# Mutating a nanobody against a DUF5611 protein

The nanobody covered a surface of helices, strands and short loops on a DUF5611 domain-containing protein from Methanomicrobiales, where hydrophobic patches lay among charged side chains. All structures and binding effects here were computed, and only experiments could confirm them.

Target sequence: MQEYPIKRGLTKDLETRAVSELKNCFGVAPEKTGKGYRIAFGALKRLDVIIGAGGKTVTIDTESDLSATDVVIIDTNKRFRKFLDAVTGFSTKERVKRAKSAAEG

Starting nanobody: QVQLVESGGGLVQAGGSLRLSCAASGSDIYDQSVGWYRQAPGKQRELVAAIFVFGSTNYADSVKGRFTISRDNAKNTVYLQMNSLKPGDTAVYYCNLRDYSSTTPKDYWGQGTQVTVSS

The predicted pose of the binder on its target:
């Protein structure tokens, strides 16, 4: 389970954007859960997307398909990273940099 | 070039604890699969614990509840906290990074660190 900050200016419509980007990136309609939204796709048996208070964060919780082939994992990872980029407003590179900076202070 | 350096192994009595570290360079661990494998003499290398590319963790049944994998993104380091150690945990422990950023995944391995659990 990992929490991702949302870029300032993108917090207002986080929930709507998360739902639309799950459809856009994975091609599946999310199921609404008590805590957020859920899909299954490719190497992800479960991807839960939980909307944080005030739209300031999104929490991702996953269960991986351990039997998935490398081809499926690579495709799923590309879609997953595209989803995170679109929802958070930060690229994968920016998220890594921000995570390292946050841990240092 | 990717390098993985393990540390923290040693000799410990049964019931004891050790913390293994794997310092990575040449690649970020944040968005990759990282994990610990072990190999005892005469046995195949086996998965101990992993953090998958999507963030979920997996543990071998034999270590569930006793071992914990974690990572420190600031130090680019993966840890394995090993509690309630048993003689059957004696092995060389290897750090692995599996890079899914290209069309063909690549495995990188450390040189290994010896863990010996005496009865």
């Amino acid at each position: 389970m990992q929490e991702y900050p949302i870029k300032r200016g993108l917090t207002k419509d986080l929930e709507t954007r998360a739902v639309s980007e799950l459809k856009n990136c994975f091609g599946v309609a999310p199921e609404k859960t008590g805590k957020g939204y859920r899909i299954a796709f490719g190497a992800l048996k479960r991807l839960d997307v939980i909307i944080g208070a005030g739209g300031k964060t999104v929490t991702i919780d996953t269960e991986s398909d351990l039997s998935a082939t490398d081809v499926v994992i690579i495709d799923t990872n590309k879609r997953f990273r595209k989803f995170l980029d679109a929802v958070t407003g930060f690229s994968t590179k920016e998220r890594v940099k921000r995570a390292k900076s946050a841990a240092e202070g | 070039q990717v390098q993985l350096v393990e540390s923290g192994g040693g000799l410990v009595q049964a019931g004891g604890s050790l913390r293994l570290s794997c310092a990575a360079s040449g690649s970020d661990i944040y968005d990759q699969s990282v994990g610990w494998y072990r190999q005892a003499p005469g046995k195949q290398r086996e998965l101990v614990a992993a953090i998958f590319v999507f963030g979920s963790t997996n543990y071998a049944d034999s270590v569930k509840g006793r071992f914990t994998i974690s990572r420190d993104n600031a130090k680019n380091t993966v840890y394995l906290q090993m509690n309630s150690l048993k003689p059957g945990d004696t092995a060389v422990y290897y750090c692995n990074l599996r890079d899914y950023s290209s069309t063909t995944p690549k495995d990188y391995w450390g040189q290994g660190t010896q863990v010996t659990v005496s009865s």

Residues are numbered sequentially along each chain, not by an antibody scheme.

At the start, the binder's CDR1 lay against the target's Arg81, Thr92, Arg95, Val96 and Lys100. CDR2 reached the strand residues Thr62 and Ser64 and a neighbouring hydrophobic patch, while CDR3 met helical Asp70, Ile73 and Ile74. Each trial mutated the best design so far, called the parent.

## Trial 1: S56F

With S56F in the sequence, predicted affinity was essentially unchanged. In CDR2, Ser56 had hydrogen-bonded to the target's Ser64 and, through its backbone, to Thr62. Phenylalanine kept the backbone bond and exchanged the other for packing against Thr62, Glu63, Ser64 and Leu66. The gain and loss may have cancelled, and the parent was retained.

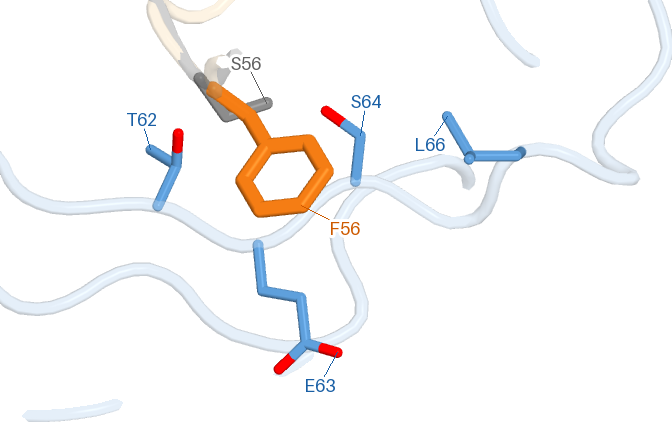
S56F beside Thr62, Glu63, Ser64 and Leu66, with the old side chain gray, the new one orange and the target's residues blue. These views use one predicted model apiece and draw its polar contacts as dashes; the text follows the consensus of the predictions, so the two can differ.

## Trial 2: R98S/S102N

Against the target, R98S/S102N made for a far worse predicted binder, and the pair was dropped. In the parent's CDR3, Arg98 formed a salt bridge with the target's Asp70, while Ser102 only grazed Ile74. The variant could not be placed reliably on the target. Losing the salt bridge was a plausible cause, but the two mutations were not separated.

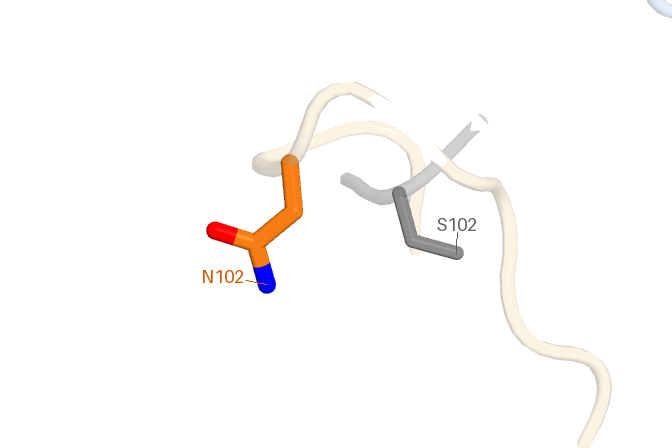
S102N, with no target residue near enough to be drawn.

## Trial 3: Y100E

The Y100E variant was predicted to be far less able to bind the target and was discarded. Tyr100 of CDR3 had packed against the target's Ile73, whereas glutamate left the binding position uncertain. The mutation removed an aromatic ring from a hydrophobic surface and brought negative charge near the target's Asp70, either of which could have been costly.

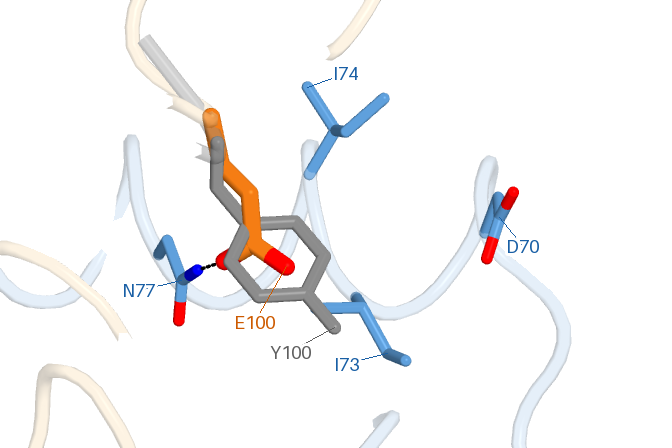
Y100E with the target's Asp70, Ile73, Ile74 and Asn77.

## Trial 4: F54I

The F54I variant's affinity was estimated to be lower than the parent's. Phe54 of CDR2 had nestled among the target's Ala43, Leu44, Thr62, Thr76, Asn77 and Phe80, with a backbone hydrogen bond to Thr62. Isoleucine reached only Leu44, Asn77 and Phe80 and lost that bond. Hydrophobicity alone seemed insufficient to fill a site suited to a broad ring, so Phe54 stayed.

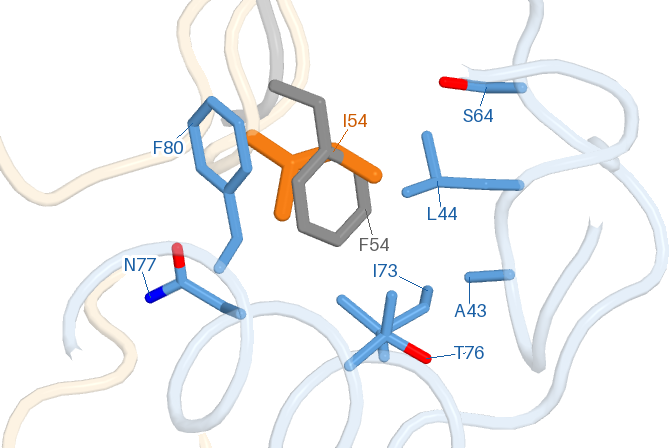
F54I amid target residues including Ala43, Leu44, Thr76, Asn77 and Phe80.

## Trial 5: S56D

Once S56D was introduced, predicted affinity was far higher, and this variant became the parent. Like serine, Asp56 hydrogen-bonded to the target's Ser64. It also bonded through its side chain to Thr62, reached the Ser64 backbone and packed along Thr62, Glu63 and Ser64. A compact carboxylate can accept hydrogen bonds from hydroxyls and backbone amides alike, which probably explained why it succeeded where phenylalanine's packing had made little difference.

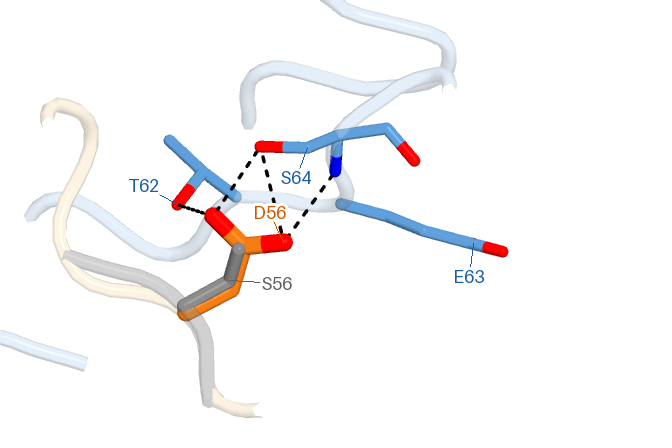
S56D beside the target's Thr62, Glu63 and Ser64.

## Trial 6: T57K

T57K made for a binder of about the same predicted strength and was not kept. Neither threonine nor lysine at this CDR2 position touched the target consistently, so the new charge apparently had no partner. Elsewhere, the binder's Asp31 picked up packing against the target's Thr92, without evident benefit.

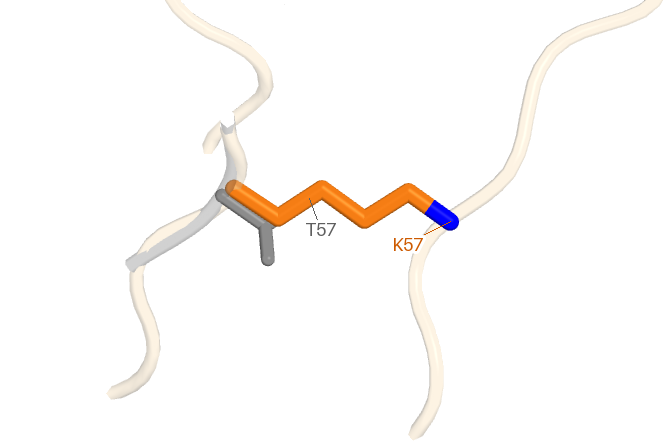
T57K, with no target residue within drawing range.

## Trial 7: Y30R/R98Y

The Y30R/R98Y variant was expected to bind less well than the parent and was set aside. Tyr30 of CDR1 had packed on the target's Arg95 and Val96; arginine instead put positive charge close to Arg95. Tyr98 still hydrogen-bonded to and packed against the target's Asp70, but could not form a salt bridge.

The binder's Asp28 also lost its salt bridge to the target's Lys100, while framework Ala74 gained contact with the target's Ala99. Charge repulsion and weaker charge pairing could both have contributed.

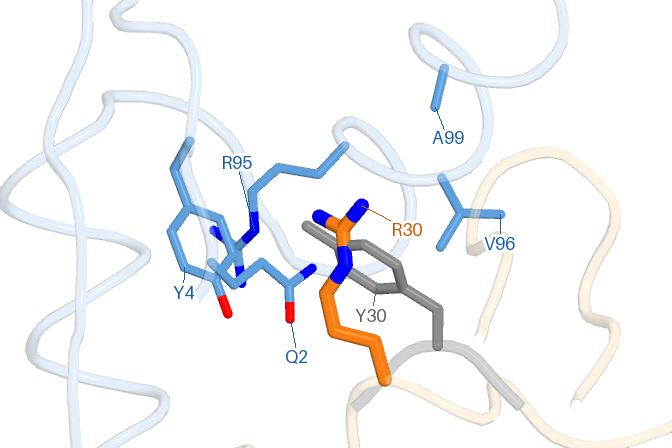
Y30R with the target's Gln2, Tyr4, Arg95, Val96 and Ala99.

## Trial 8: D31K/R98I

Estimated affinity for D31K/R98I fell below that of the parent, which was retained. Asp31 of CDR1 had formed a salt bridge with the target's Arg81, whereas lysine merely packed on Thr92. Ile98 made no lasting contact in place of the bridge to Asp70.

The binder's Asp28 and Tyr30 lost packing on Val96 and Arg95, respectively, while its Ala74 gained the target's Ala99 and its Tyr100 gained the target's Ile74. With both salt bridges removed together, neither mutation could be blamed alone.

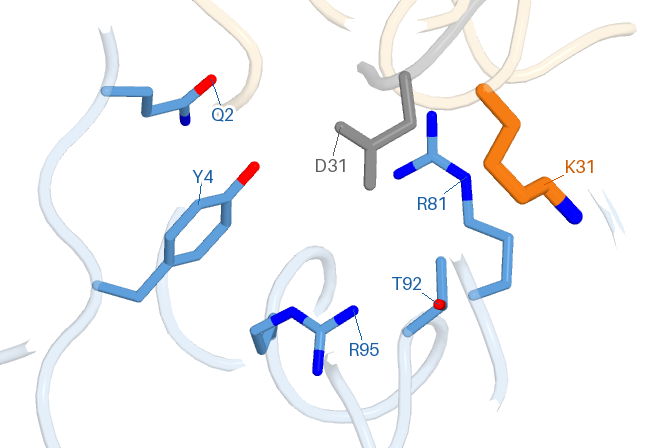
D31K near target residues including Arg81, Thr92 and Arg95.

## Trial 9: G55S/D56T

With G55S/D56T in place, predicted affinity was far lower, and the pair was rejected. Gly55 had brushed the target's Met1 and Thr62, and serine brushed Gln2 instead. Thr56 kept hydrogen bonds to the target's Thr62 and Ser64, but lost aspartate's bond to the Ser64 backbone and its packing on Thr62 and Glu63. That thinner network may have mattered, as may replacing a flexible glycine within CDR2.

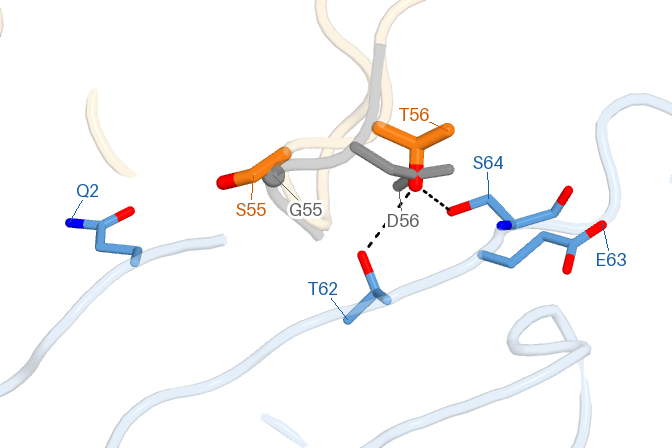
G55S/D56T beside the target's Gln2, Thr62, Glu63 and Ser64.

## Trial 10: F52L/P105A

F52L/P105A made for a better predicted binder and became the new parent. Phe52 of CDR2 had packed on the target's Ser64 and Leu66, which leucine barely reached. In CDR3, Ala105 kept proline's contact with the target's Asp70 but gave up Ile74, against which Tyr100 now packed.

Smaller side chains may have let the loops settle differently. However, the contacts did not clearly explain the gain, and neither mutation was tried alone.

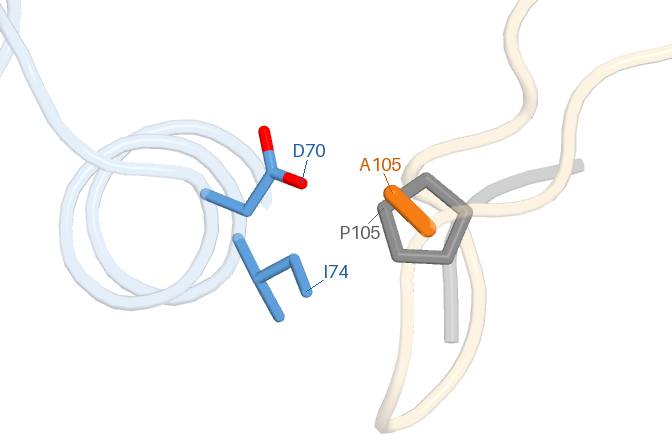
P105A with the target's Asp70 and Ile74.

## Trial 11: S33T/T103E

The S33T/T103E variant was predicted to bind about as well as the parent and was not carried forward. Position 33 in CDR1 had no persistent target contact as either serine or threonine. Thr103 of CDR3 had skimmed the target's Ile74; glutamate skimmed Ile74 and Lys78 without forming a salt bridge. Both positions seemed too peripheral for these mutations to matter.

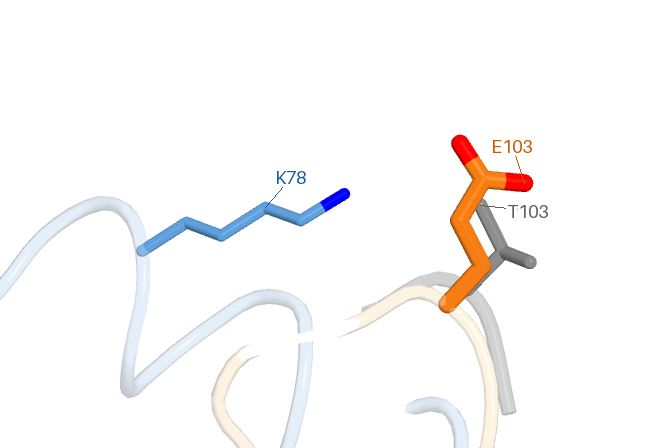
T103E near the target's Lys78.

## Trial 12: T104V

The T104V variant's estimated affinity was close to the parent's, so threonine stayed. Both similarly shaped side chains made only glancing contact with the target's Ile74. Swapping a hydroxyl for a methyl group at this CDR3 position probably buried little extra surface.

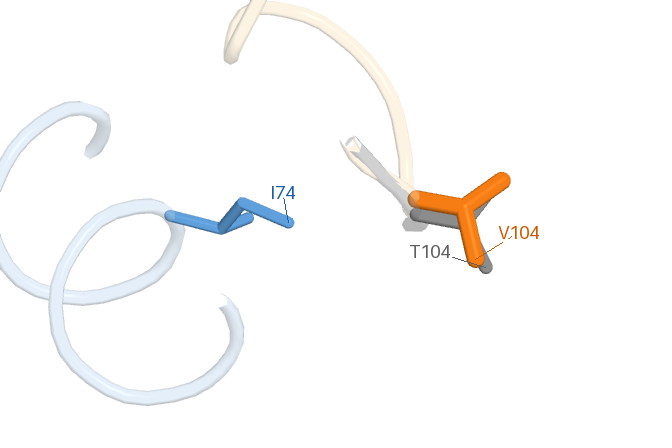
T104V beside the target's Ile74.

## Trial 13: Y30R/N58L

Once Y30R/N58L was introduced, predicted affinity was lower, and the parent was kept. Tyr30 had packed on the target's Thr92, Arg95 and Val96 and hydrogen-bonded to Arg95. Arginine left that patch for Gln2 and Tyr4. In CDR2, Leu58 packed on the target's Leu66 as asparagine had.

Elsewhere, the binder's Arg71 gained a hydrogen bond to Gln2, Tyr100 gained packing and a backbone bond with Asn77, and Ala105 lost Asp70. Both Y30R variants had fared worse, suggesting that arginine suited this basic patch poorly, though it was never tested alone.

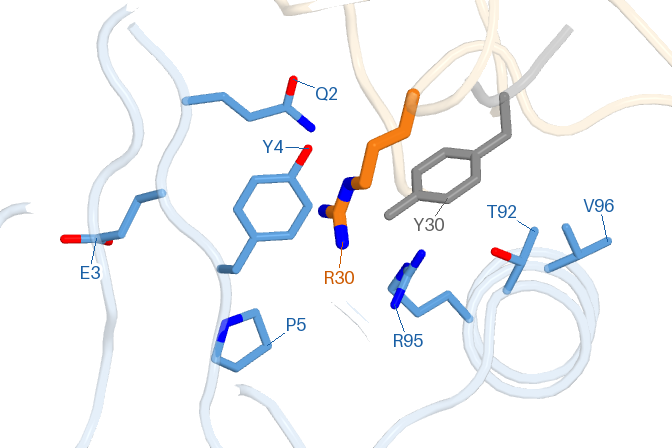
Y30R among target residues including Gln2, Tyr4, Thr92, Arg95 and Val96.

## Trial 14: S102G

S102G made for an essentially unchanged predicted binder and was not adopted. Serine and glycine at this CDR3 position each scarcely met the target's Ile74, so the hydroxyl appeared to contribute little.

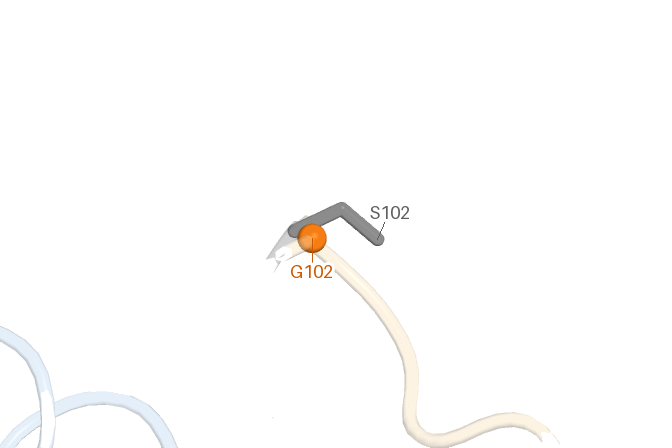
S102G, with no target residue close enough to appear.

## Trial 15: D31G/T103E

The D31G/T103E variant was expected to be about as able to bind as the parent, which stayed. Asp31 had packed on the target's Arg81 and Thr92 and formed salt bridges with Arg81 and Arg95. Glycine offered only a backbone hydrogen bond to Arg81, while the binder's Val53 lost its own backbone bond to that residue. Glu103, like threonine, only grazed the target's Ile74. The salt bridges seemed dispensable, perhaps because exposed charges are already well satisfied by water.

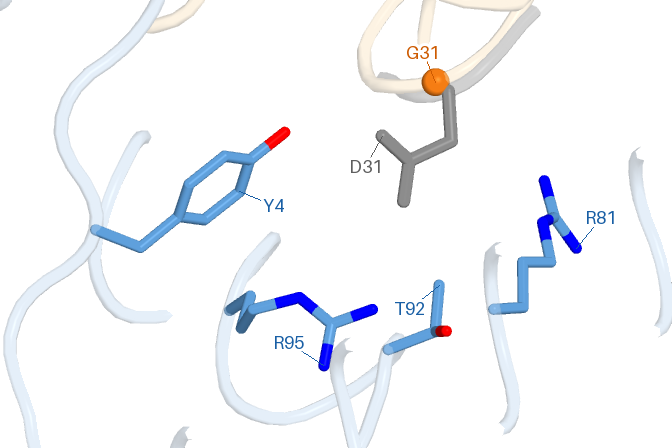
D31G with the target's Tyr4, Arg81, Thr92 and Arg95.

## Trial 16: D31W

Affinity for D31W was estimated to be near the parent's, and the mutation was not kept. Tryptophan preserved packing on the target's Arg81 and Thr92 but lost both salt bridges, and the binder's Val53 again lost its backbone bond to Arg81. Since tiny glycine had also been tolerated, position 31 seemed permissive rather than dependent on compensating bulk.

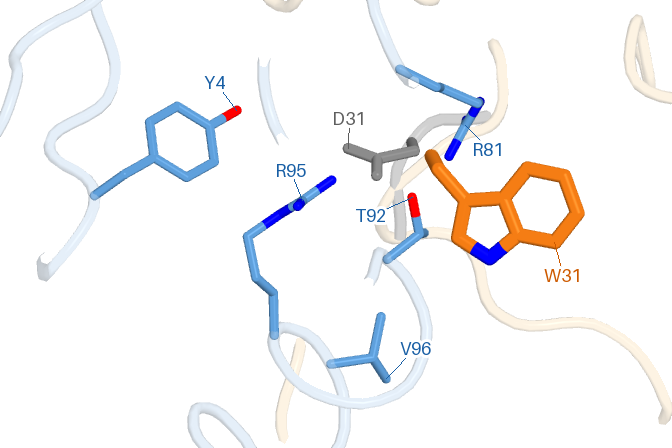
D31W beside the target's Tyr4, Arg81, Thr92, Arg95 and Val96.

## The resulting design

The best design carried F52L/S56D/P105A. It was predicted to bind far better than the starting nanobody, with a confidently modelled interface.

Final sequence: QVQLVESGGGLVQAGGSLRLSCAASGSDIYDQSVGWYRQAPGKQRELVAAILVFGDTNYADSVKGRFTISRDNAKNTVYLQMNSLKPGDTAVYYCNLRDYSSTTAKDYWGQGTQVTVSS

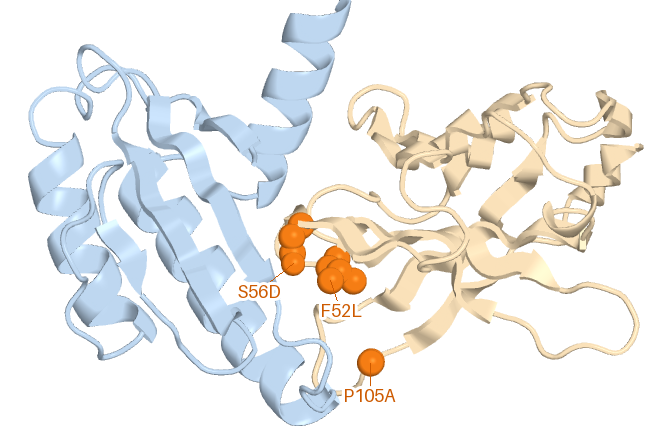
The final complex, with the target pale blue, the binder pale orange and the side chains that differ from the start as orange spheres.

## What this target wants from a binder

The predictions favored a CDR2 anchored by aromatic Phe54, filling the site around the target's Leu44 and Phe80, and by Asp56, hydrogen-bonding to the target's Thr62 and Ser64. In CDR3, they favored Tyr100 against the target's Ile73 and Ile74. Smaller Leu52 and Ala105 helped as a pair.

They also supported keeping Arg98 paired with the target's Asp70, and Tyr30 against the target's Thr92, Arg95 and Val96, although these positions were only mutated alongside others. Binder positions 33, 57 and 102 to 104 mostly lay at the margins and offered no gain, and position 31 accepted glycine or tryptophan.

The predictions argued against isoleucine at binder position 54, glutamate at 100 and the G55S/D56T pair. More tentatively, they disfavored removing the positive charge at 98 or adding one in CDR1 near the target's Arg81 and Arg95.